Mutating an antibody Fv against nucleoid-associated protein ADM99_04820

The target is nucleoid-associated protein ADM99_04820: MAKGFNRPMGMGGGMGGGGMMSQFKKLQEQMEAAQARLTEMTVTSSVGGGAVQVTMTGDQRCKSVIIDPELLKDADADMLQDLILSAVNQALDKSRDLTSQEMGPLASGLPF

The starting heavy chain (HC) and light chain (LC), each numbered sequentially, are: VH: EVQLVQSGAEVKKPGASVKVSCKASGYTFLFSILHWVRQAPGQGLEWIGGIFPLLGIAKYRRKFQGRVTMTADTSTSTVYMELSSLRSEDTAVYYCTRRDLLKGNYNLAYWGQGTLVTVSS VL: DVQVTQSPSSLSASVGDRVTITCRSSQSFDDDDPADLLSWYLHKPGKAPQLLIYGATKRKSGVPDRFSGSGSGTDFTLTISSLQPEDFATYYCLQTGTDETTFGQGTKVEIK

Modelled complex:
């Protein structure tokens, strides 16, 4: 069986219409829509039983950092720094997961 | 504005591996495919492969399958190409270049400065 | 693998000559706007390649109008209507696909 150019989508499954260029234009439109949704979608991390919460967009812009005032009464700098670091990294992980969920269905049509 | 900055020249012995980096600056590369292209002395341009950094999905030209690995670090906007089992014919200038998925023109207008990899005994 | 064949491999020409370089892909392209599937590059030693033509026929901004692209399907042409001293270089076509992107072998344009 020749292995040169094979259609990358299953037998017409994700891309309809005419030729390969039409399929790439539809993919571009879907990518633009997904990117636009990601800038509006958010995820929120919560660490220390809710003591520190970080909210990020799907394109990894930080929207808010919320610290429970009760934490500030007894926390030293090291404990606060650890909680903030943990919350930021968790939010980054969630943001990446959100982006993967939005982009995963489009991955088989990518123009390499 | 898109800028692609590559790591410095490398000298390797046959059988070794080399890892070349390409750092994007000025704009997020999440909606791009980063390609690697090389030119050996006296030879034409040769596409090696590309990576979609967001999902870590890479595709390689068949002749490099099994010897090349492309990875991305999205936190630093950097992609890497590692080529193993080096031979003298792998001596080349290696370029990274970017294809923007959001612009729909699918061209390679932006190129890194190139990284010379020399394989000699 | 997709194969892309350029012709000729090299040519000698004088300033002012009309130069024609052809590119044939083993993969057919649709006729409805083949934008970005076939592109042309200029390459000089010690410099990164430069995009000249994309979408088979569209000149990149800043590229002189003596450069033109034409063709559809599997056969494409780059024409330099009046060769200038700075045009002595190696020219490549590039075919985009979903599984791989392929350069032609190159055409070296030399001064006669």

All structures and binding outcomes here are predictions, with no experimental measurements behind them.

The LC p.Gly97Tyr mutant is predicted to bind about as strongly as the starting design, which remains the baseline. This CDR-L3 position forms a backbone-to-backbone hydrogen bond with target Phe112. Tyrosine keeps the bond and lays its ring against target Met20, without evident benefit.

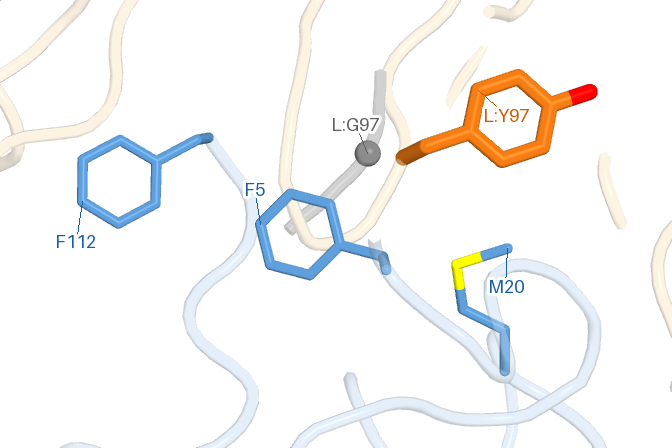
LC p.Gly97Tyr, with the old residue in gray, the new one in orange, and target Phe5, Met20 and Phe112 in blue. Dashes in these pictures mark polar contacts in a single prediction; the text goes by what most predictions agree on, which may be fewer bonds.

The binder bearing HC p.Phe31Trp, HC p.Ala58Asp and LC p.Glu100Asp is predicted to perform like the baseline and is set aside. In CDR-H1, Phe31 rests against target Gln35 and Met103, and the larger tryptophan also reaches target Met31 and Leu38. The other two positions at most graze target Phe112.

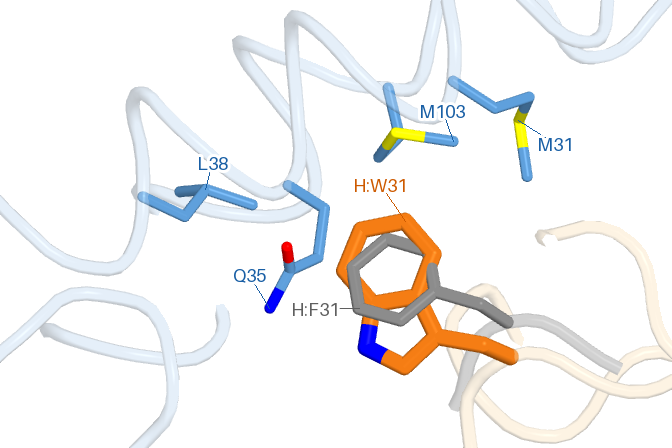
HC p.Phe31Trp with target Met31, Gln35, Leu38 and Met103.

HC p.Leu101Tyr with LC p.Asp32Tyr is expected to leave the binder about as potent as the baseline, so neither is kept. HC residue 101 holds on to target Met31 but trades target Pro111 for Leu110. LC Tyr32 reaches target Phe24 and Pro111, where the aspartate had no stable partner. The pose shifts, adding contacts elsewhere but breaking the salt bridge from LC Asp33 to target Lys25, so gains and losses may cancel.

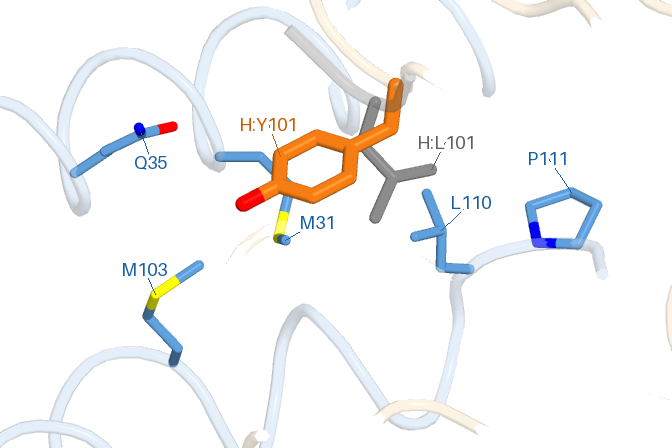
HC p.Leu101Tyr with target Met31, Gln35, Met103, Leu110 and Pro111.

Benchmarked against the baseline, the HC p.Phe31Tyr mutant ranks far higher for predicted binding and replaces it. The ring still lies against target Gln35 and Met103, but the pose moves. HC Phe52 gains target Met31 and HC Leu101 gains target Leu110. Meanwhile, HC Leu102 loses its backbone hydrogen bond to target Gln28, LC Asp33 its salt bridge, and LC Leu37 its contact with target Met21. A hydroxyl may suit a site bordered by polar glutamine, though the contacts do not explain so large a gain.

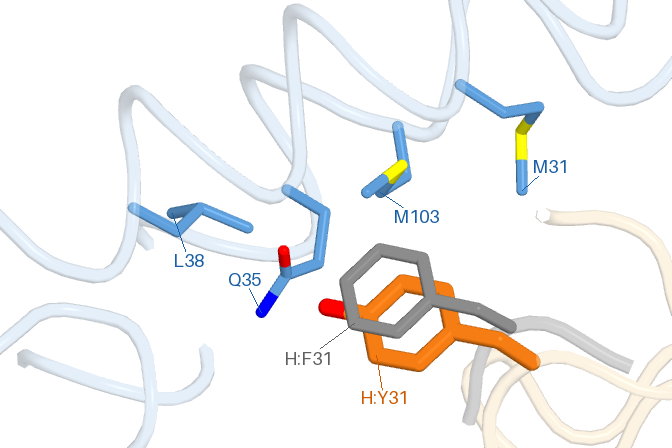
HC p.Phe31Tyr with target Met31, Gln35, Leu38 and Met103.

The mutant combining HC p.Lys59Gly and LC p.Asp99Gly is predicted to bind less strongly than the baseline and is dropped. HC Lys59 leans on target Phe112, which glycine scarcely reaches, while LC residue 99 is marginal in either form. Lysine's long hydrocarbon stem can cover an aromatic ring, and losing it may outweigh new LC contacts with target Met20 and Met21.

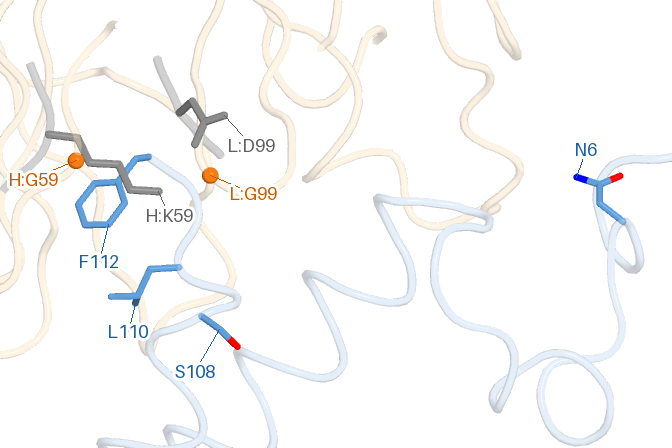
HC p.Lys59Gly and LC p.Asp99Gly with target Asn6, Ser108, Leu110 and Phe112.

The binder bearing HC p.Ile51Trp and HC p.Ala58Arg underperforms the baseline in the predictions and is discarded. Neither position makes substantial target contact before or after, so the bulkier side chains may act indirectly by disturbing CDR-H2. In the shifted pose, HC Phe52 leaves target Met31 and Leu110 for Phe112, and HC Leu54 loses target Met103.

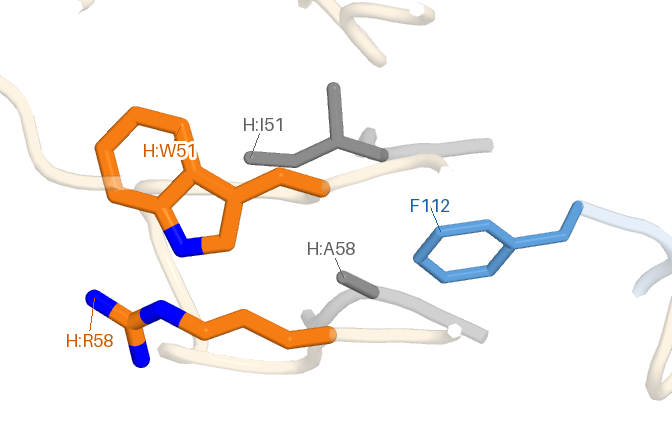
HC p.Ile51Trp and HC p.Ala58Arg with target Phe112.

LC p.Phe29Leu with LC p.Thr98Ile leaves modelled potency about equal, and the baseline stands. LC residue 29 has no lasting target contact in either form, and LC Ile98 gives up the threonine's contact with target Phe24. The hydrogen bond from LC Gly97 to target Phe112 also disappears as the pose moves, suggesting that neither interaction is essential.

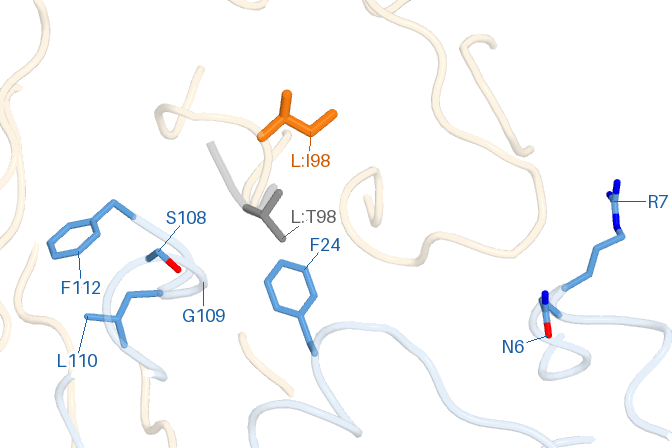
LC p.Thr98Ile with target residues including Phe24, Gly109, Leu110 and Phe112.

Compared with the baseline, the mutant with HC p.Ala58Leu and LC p.Pro34Met ranks about equally for computed binding and is not retained. The leucine only brushes target Phe112, and the methionine loses the proline's faint contact with target Met1. HC Lys59 and Arg99 gain hydrogen bonds to the target backbone, while LC Thr101 loses its backbone pairing with target Phe112.

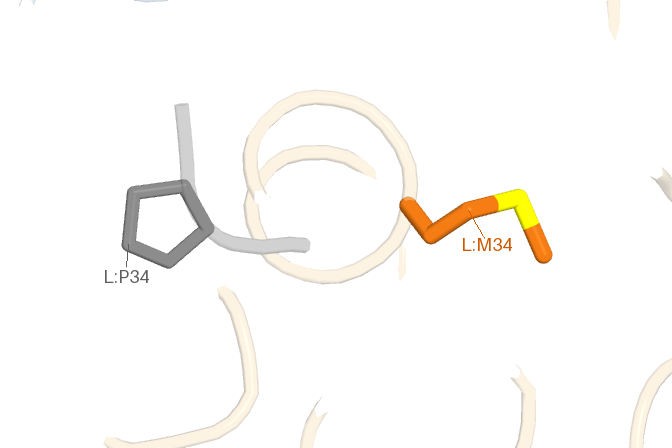
LC p.Pro34Met, with the old binder laid onto the new pose and no target residue near enough to draw.

The mutant with LC p.Gly97Leu and LC p.Thr98Phe is expected to bind about as strongly as the baseline, which stays. The leucine forfeits the backbone bond to target Phe112, and LC residue 98 switches from target Phe24 to Met20. A new bond from the HC Leu101 backbone to target Gln28 may compensate.

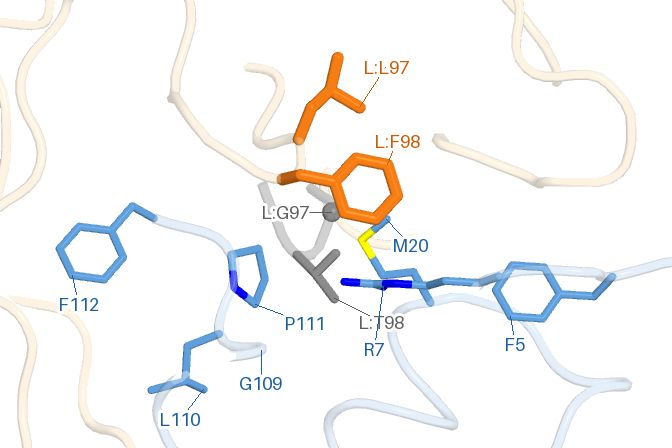
LC p.Thr98Phe and LC p.Gly97Leu with target residues including Met20, Pro111 and Phe112.

The binder carrying LC p.Asp36Gly and LC p.Glu100Gly is predicted to outperform the baseline and takes its place. Both positions are peripheral: LC residue 36 goes from skimming target Ser22 to skimming Met21, and LC residue 100 stays at the edge of target Phe112. As the pose shifts, LC Leu37 regains target Met21. Removing carboxylates near nonpolar residues may lower the cost of shedding water, or glycine may let the loops settle. The two mutations' effects cannot be separated.

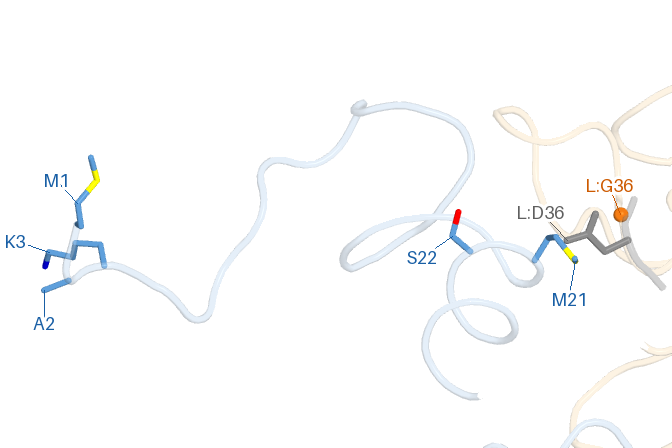
LC p.Asp36Gly with target residues including Met21 and Ser22.

Together, HC p.Tyr106Gly, LC p.Gly36Asn and LC p.Thr101Ser raise modelled potency, giving a new baseline. In CDR-H3, glycine surrenders the tyrosine's packing against target Phe24 and Pro111 and its hydrogen bonds to the backbone of target Phe24 and Gln28. However, HC Gly104 and Asn105 now hydrogen-bond to target Lys25, and LC Ala35 meets target Pro111, while some other LC contacts lapse. LC residue 36 stays marginal, and LC Ser101 preserves the threonine's bonds to target Phe112. Removing the ring may let CDR-H3 approach the target helix, though no mutation can be credited alone.

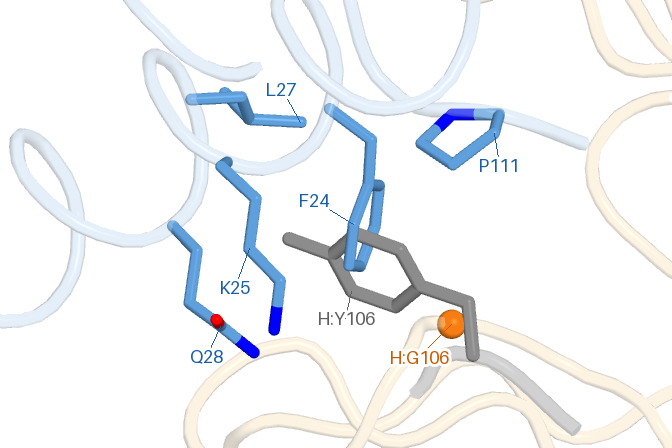
HC p.Tyr106Gly with target Phe24, Lys25, Leu27, Gln28 and Pro111.

Against the baseline, the mutant with HC p.Tyr31Phe, HC p.Gly50Glu and LC p.Gly100Leu ranks far lower for predicted binding and is dropped. Its placement is too uncertain for contacts to be read. It undoes the favorable tyrosine beside target Met31, Gln35 and Met103, and puts charge and bulk where glycines bordered target Phe112. Any of these could contribute.

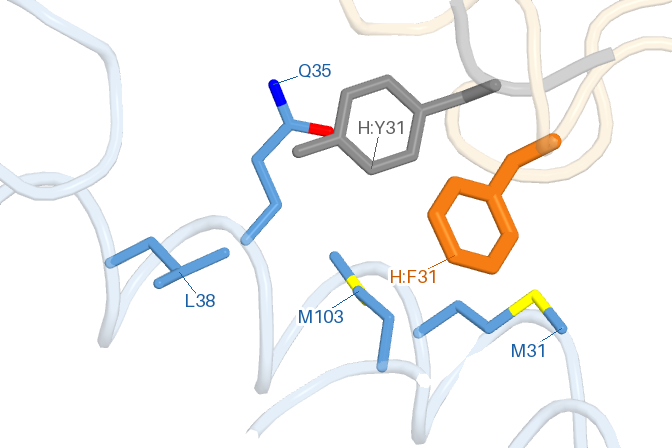
HC p.Tyr31Phe with target Met31, Gln35, Leu38 and Met103.

The HC p.Leu54Phe mutant is expected to bind less strongly than the baseline, so leucine stays. The ring retains this CDR-H2 position's contacts with target Thr99 and Met103 and adds target Leu38. The contacts do not explain the loss; perhaps a rigid ring fits less comfortably than a branched chain.

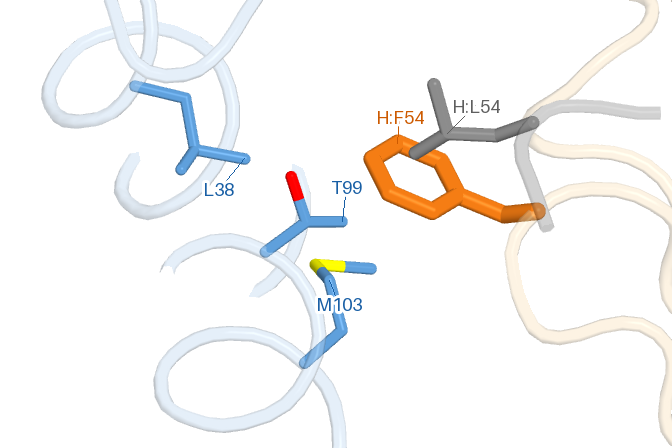
HC p.Leu54Phe with target Leu38, Thr99 and Met103.

The binder bearing LC p.Thr57Ser, LC p.Lys58Ser and LC p.Gly97Asn performs like the baseline in the predictions and is not kept. The shorter serines in CDR-L2 largely withdraw from target Gly17 and Met21, suggesting that these contacts matter little. Asparagine maintains the backbone bond to target Phe112.

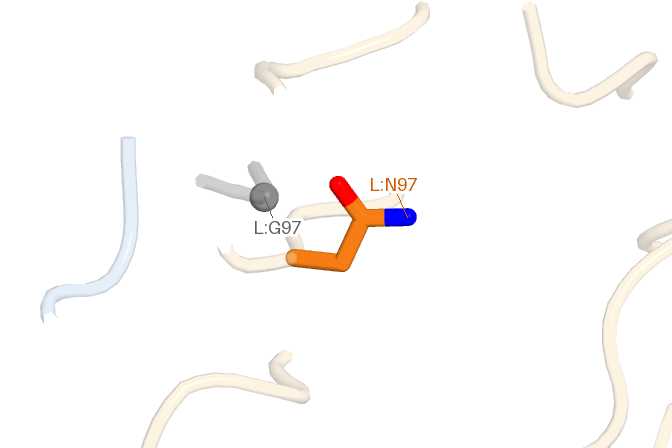
LC p.Gly97Asn, with no target residue near enough to draw.

HC p.Ile33Trp, HC p.Leu101Thr and LC p.Ala35Ile are predicted to render the binder far less potent than the baseline and are discarded. Both HC positions lose target Leu110 and Pro111, although the tryptophan keeps target Phe112 and the threonine keeps target Met31. LC Ile35 adds target Phe24. HC Phe52 also loses target Leu110, and HC Arg99 its backbone-directed hydrogen bond and packing at target Pro111. This loosened hold on the target's C-terminal tail plausibly explains the drop.

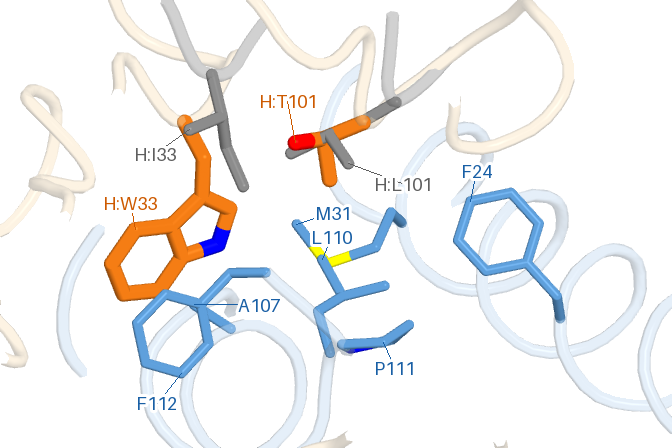
HC p.Leu101Thr and HC p.Ile33Trp with target residues including Met31, Leu110, Pro111 and Phe112.

The HC p.Phe52Arg mutant ranks far below the baseline for computed binding and is not kept. Phenylalanine lies against target Leu110, whereas with arginine no reliable pose emerges. A charged group is probably costly to bury against that nonpolar side chain.

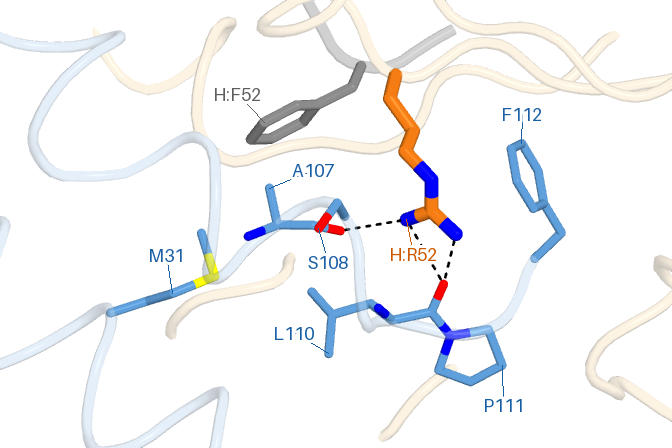
HC p.Phe52Arg with target residues including Met31, Leu110, Pro111 and Phe112.

The best design, with a confidently modelled interface and far better predicted binding than the start, carries HC p.Phe31Tyr, HC p.Tyr106Gly, LC p.Asp36Asn, LC p.Glu100Gly and LC p.Thr101Ser: VH: EVQLVQSGAEVKKPGASVKVSCKASGYTFLYSILHWVRQAPGQGLEWIGGIFPLLGIAKYRRKFQGRVTMTADTSTSTVYMELSSLRSEDTAVYYCTRRDLLKGNGNLAYWGQGTLVTVSS VL: DVQVTQSPSSLSASVGDRVTITCRSSQSFDDDDPANLLSWYLHKPGKAPQLLIYGATKRKSGVPDRFSGSGSGTDFTLTISSLQPEDFATYYCLQTGTDGSTFGQGTKVEIK

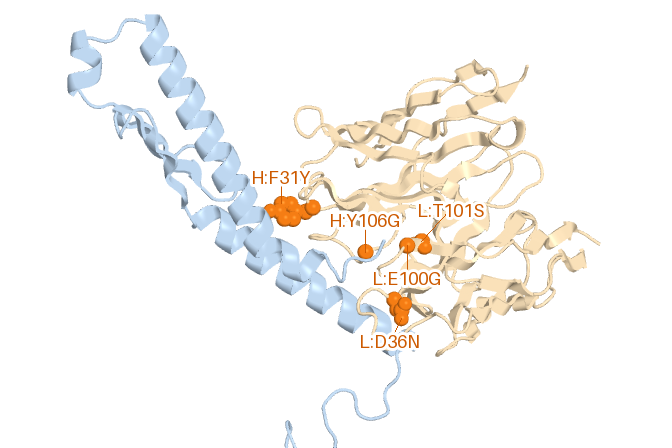
The final complex, with the target pale blue, the binder pale orange and the mutated side chains as orange spheres.

The predictions favor a binder that encloses the target's nonpolar tail, Leu110 to Phe112. Hydrophobic HC Ile33, Phe52 and Leu101 cover it, helped by HC His35 and Lys59, while HC Arg99 and a serine or threonine at LC position 101 hydrogen-bond to its backbone. Along the target's helices, they favor tyrosine at HC position 31 beside target Gln35 and Met103, leucine at HC position 54 beside target Thr99, and a CDR-H3 that hydrogen-bonds to target Lys25 and Gln28. LC Leu37 covers target Met20 and Phe24, whereas LC positions 97 and 98 tolerate varied side chains.

Replacing the acidic residues at LC positions 36 and 100 is favored as a pair. The predictions argue against arginine at HC position 52, phenylalanine at HC position 54, and combinations that crowd CDR-H2 or uncover the tail. Extra contacts alone are no assurance of stronger predicted binding.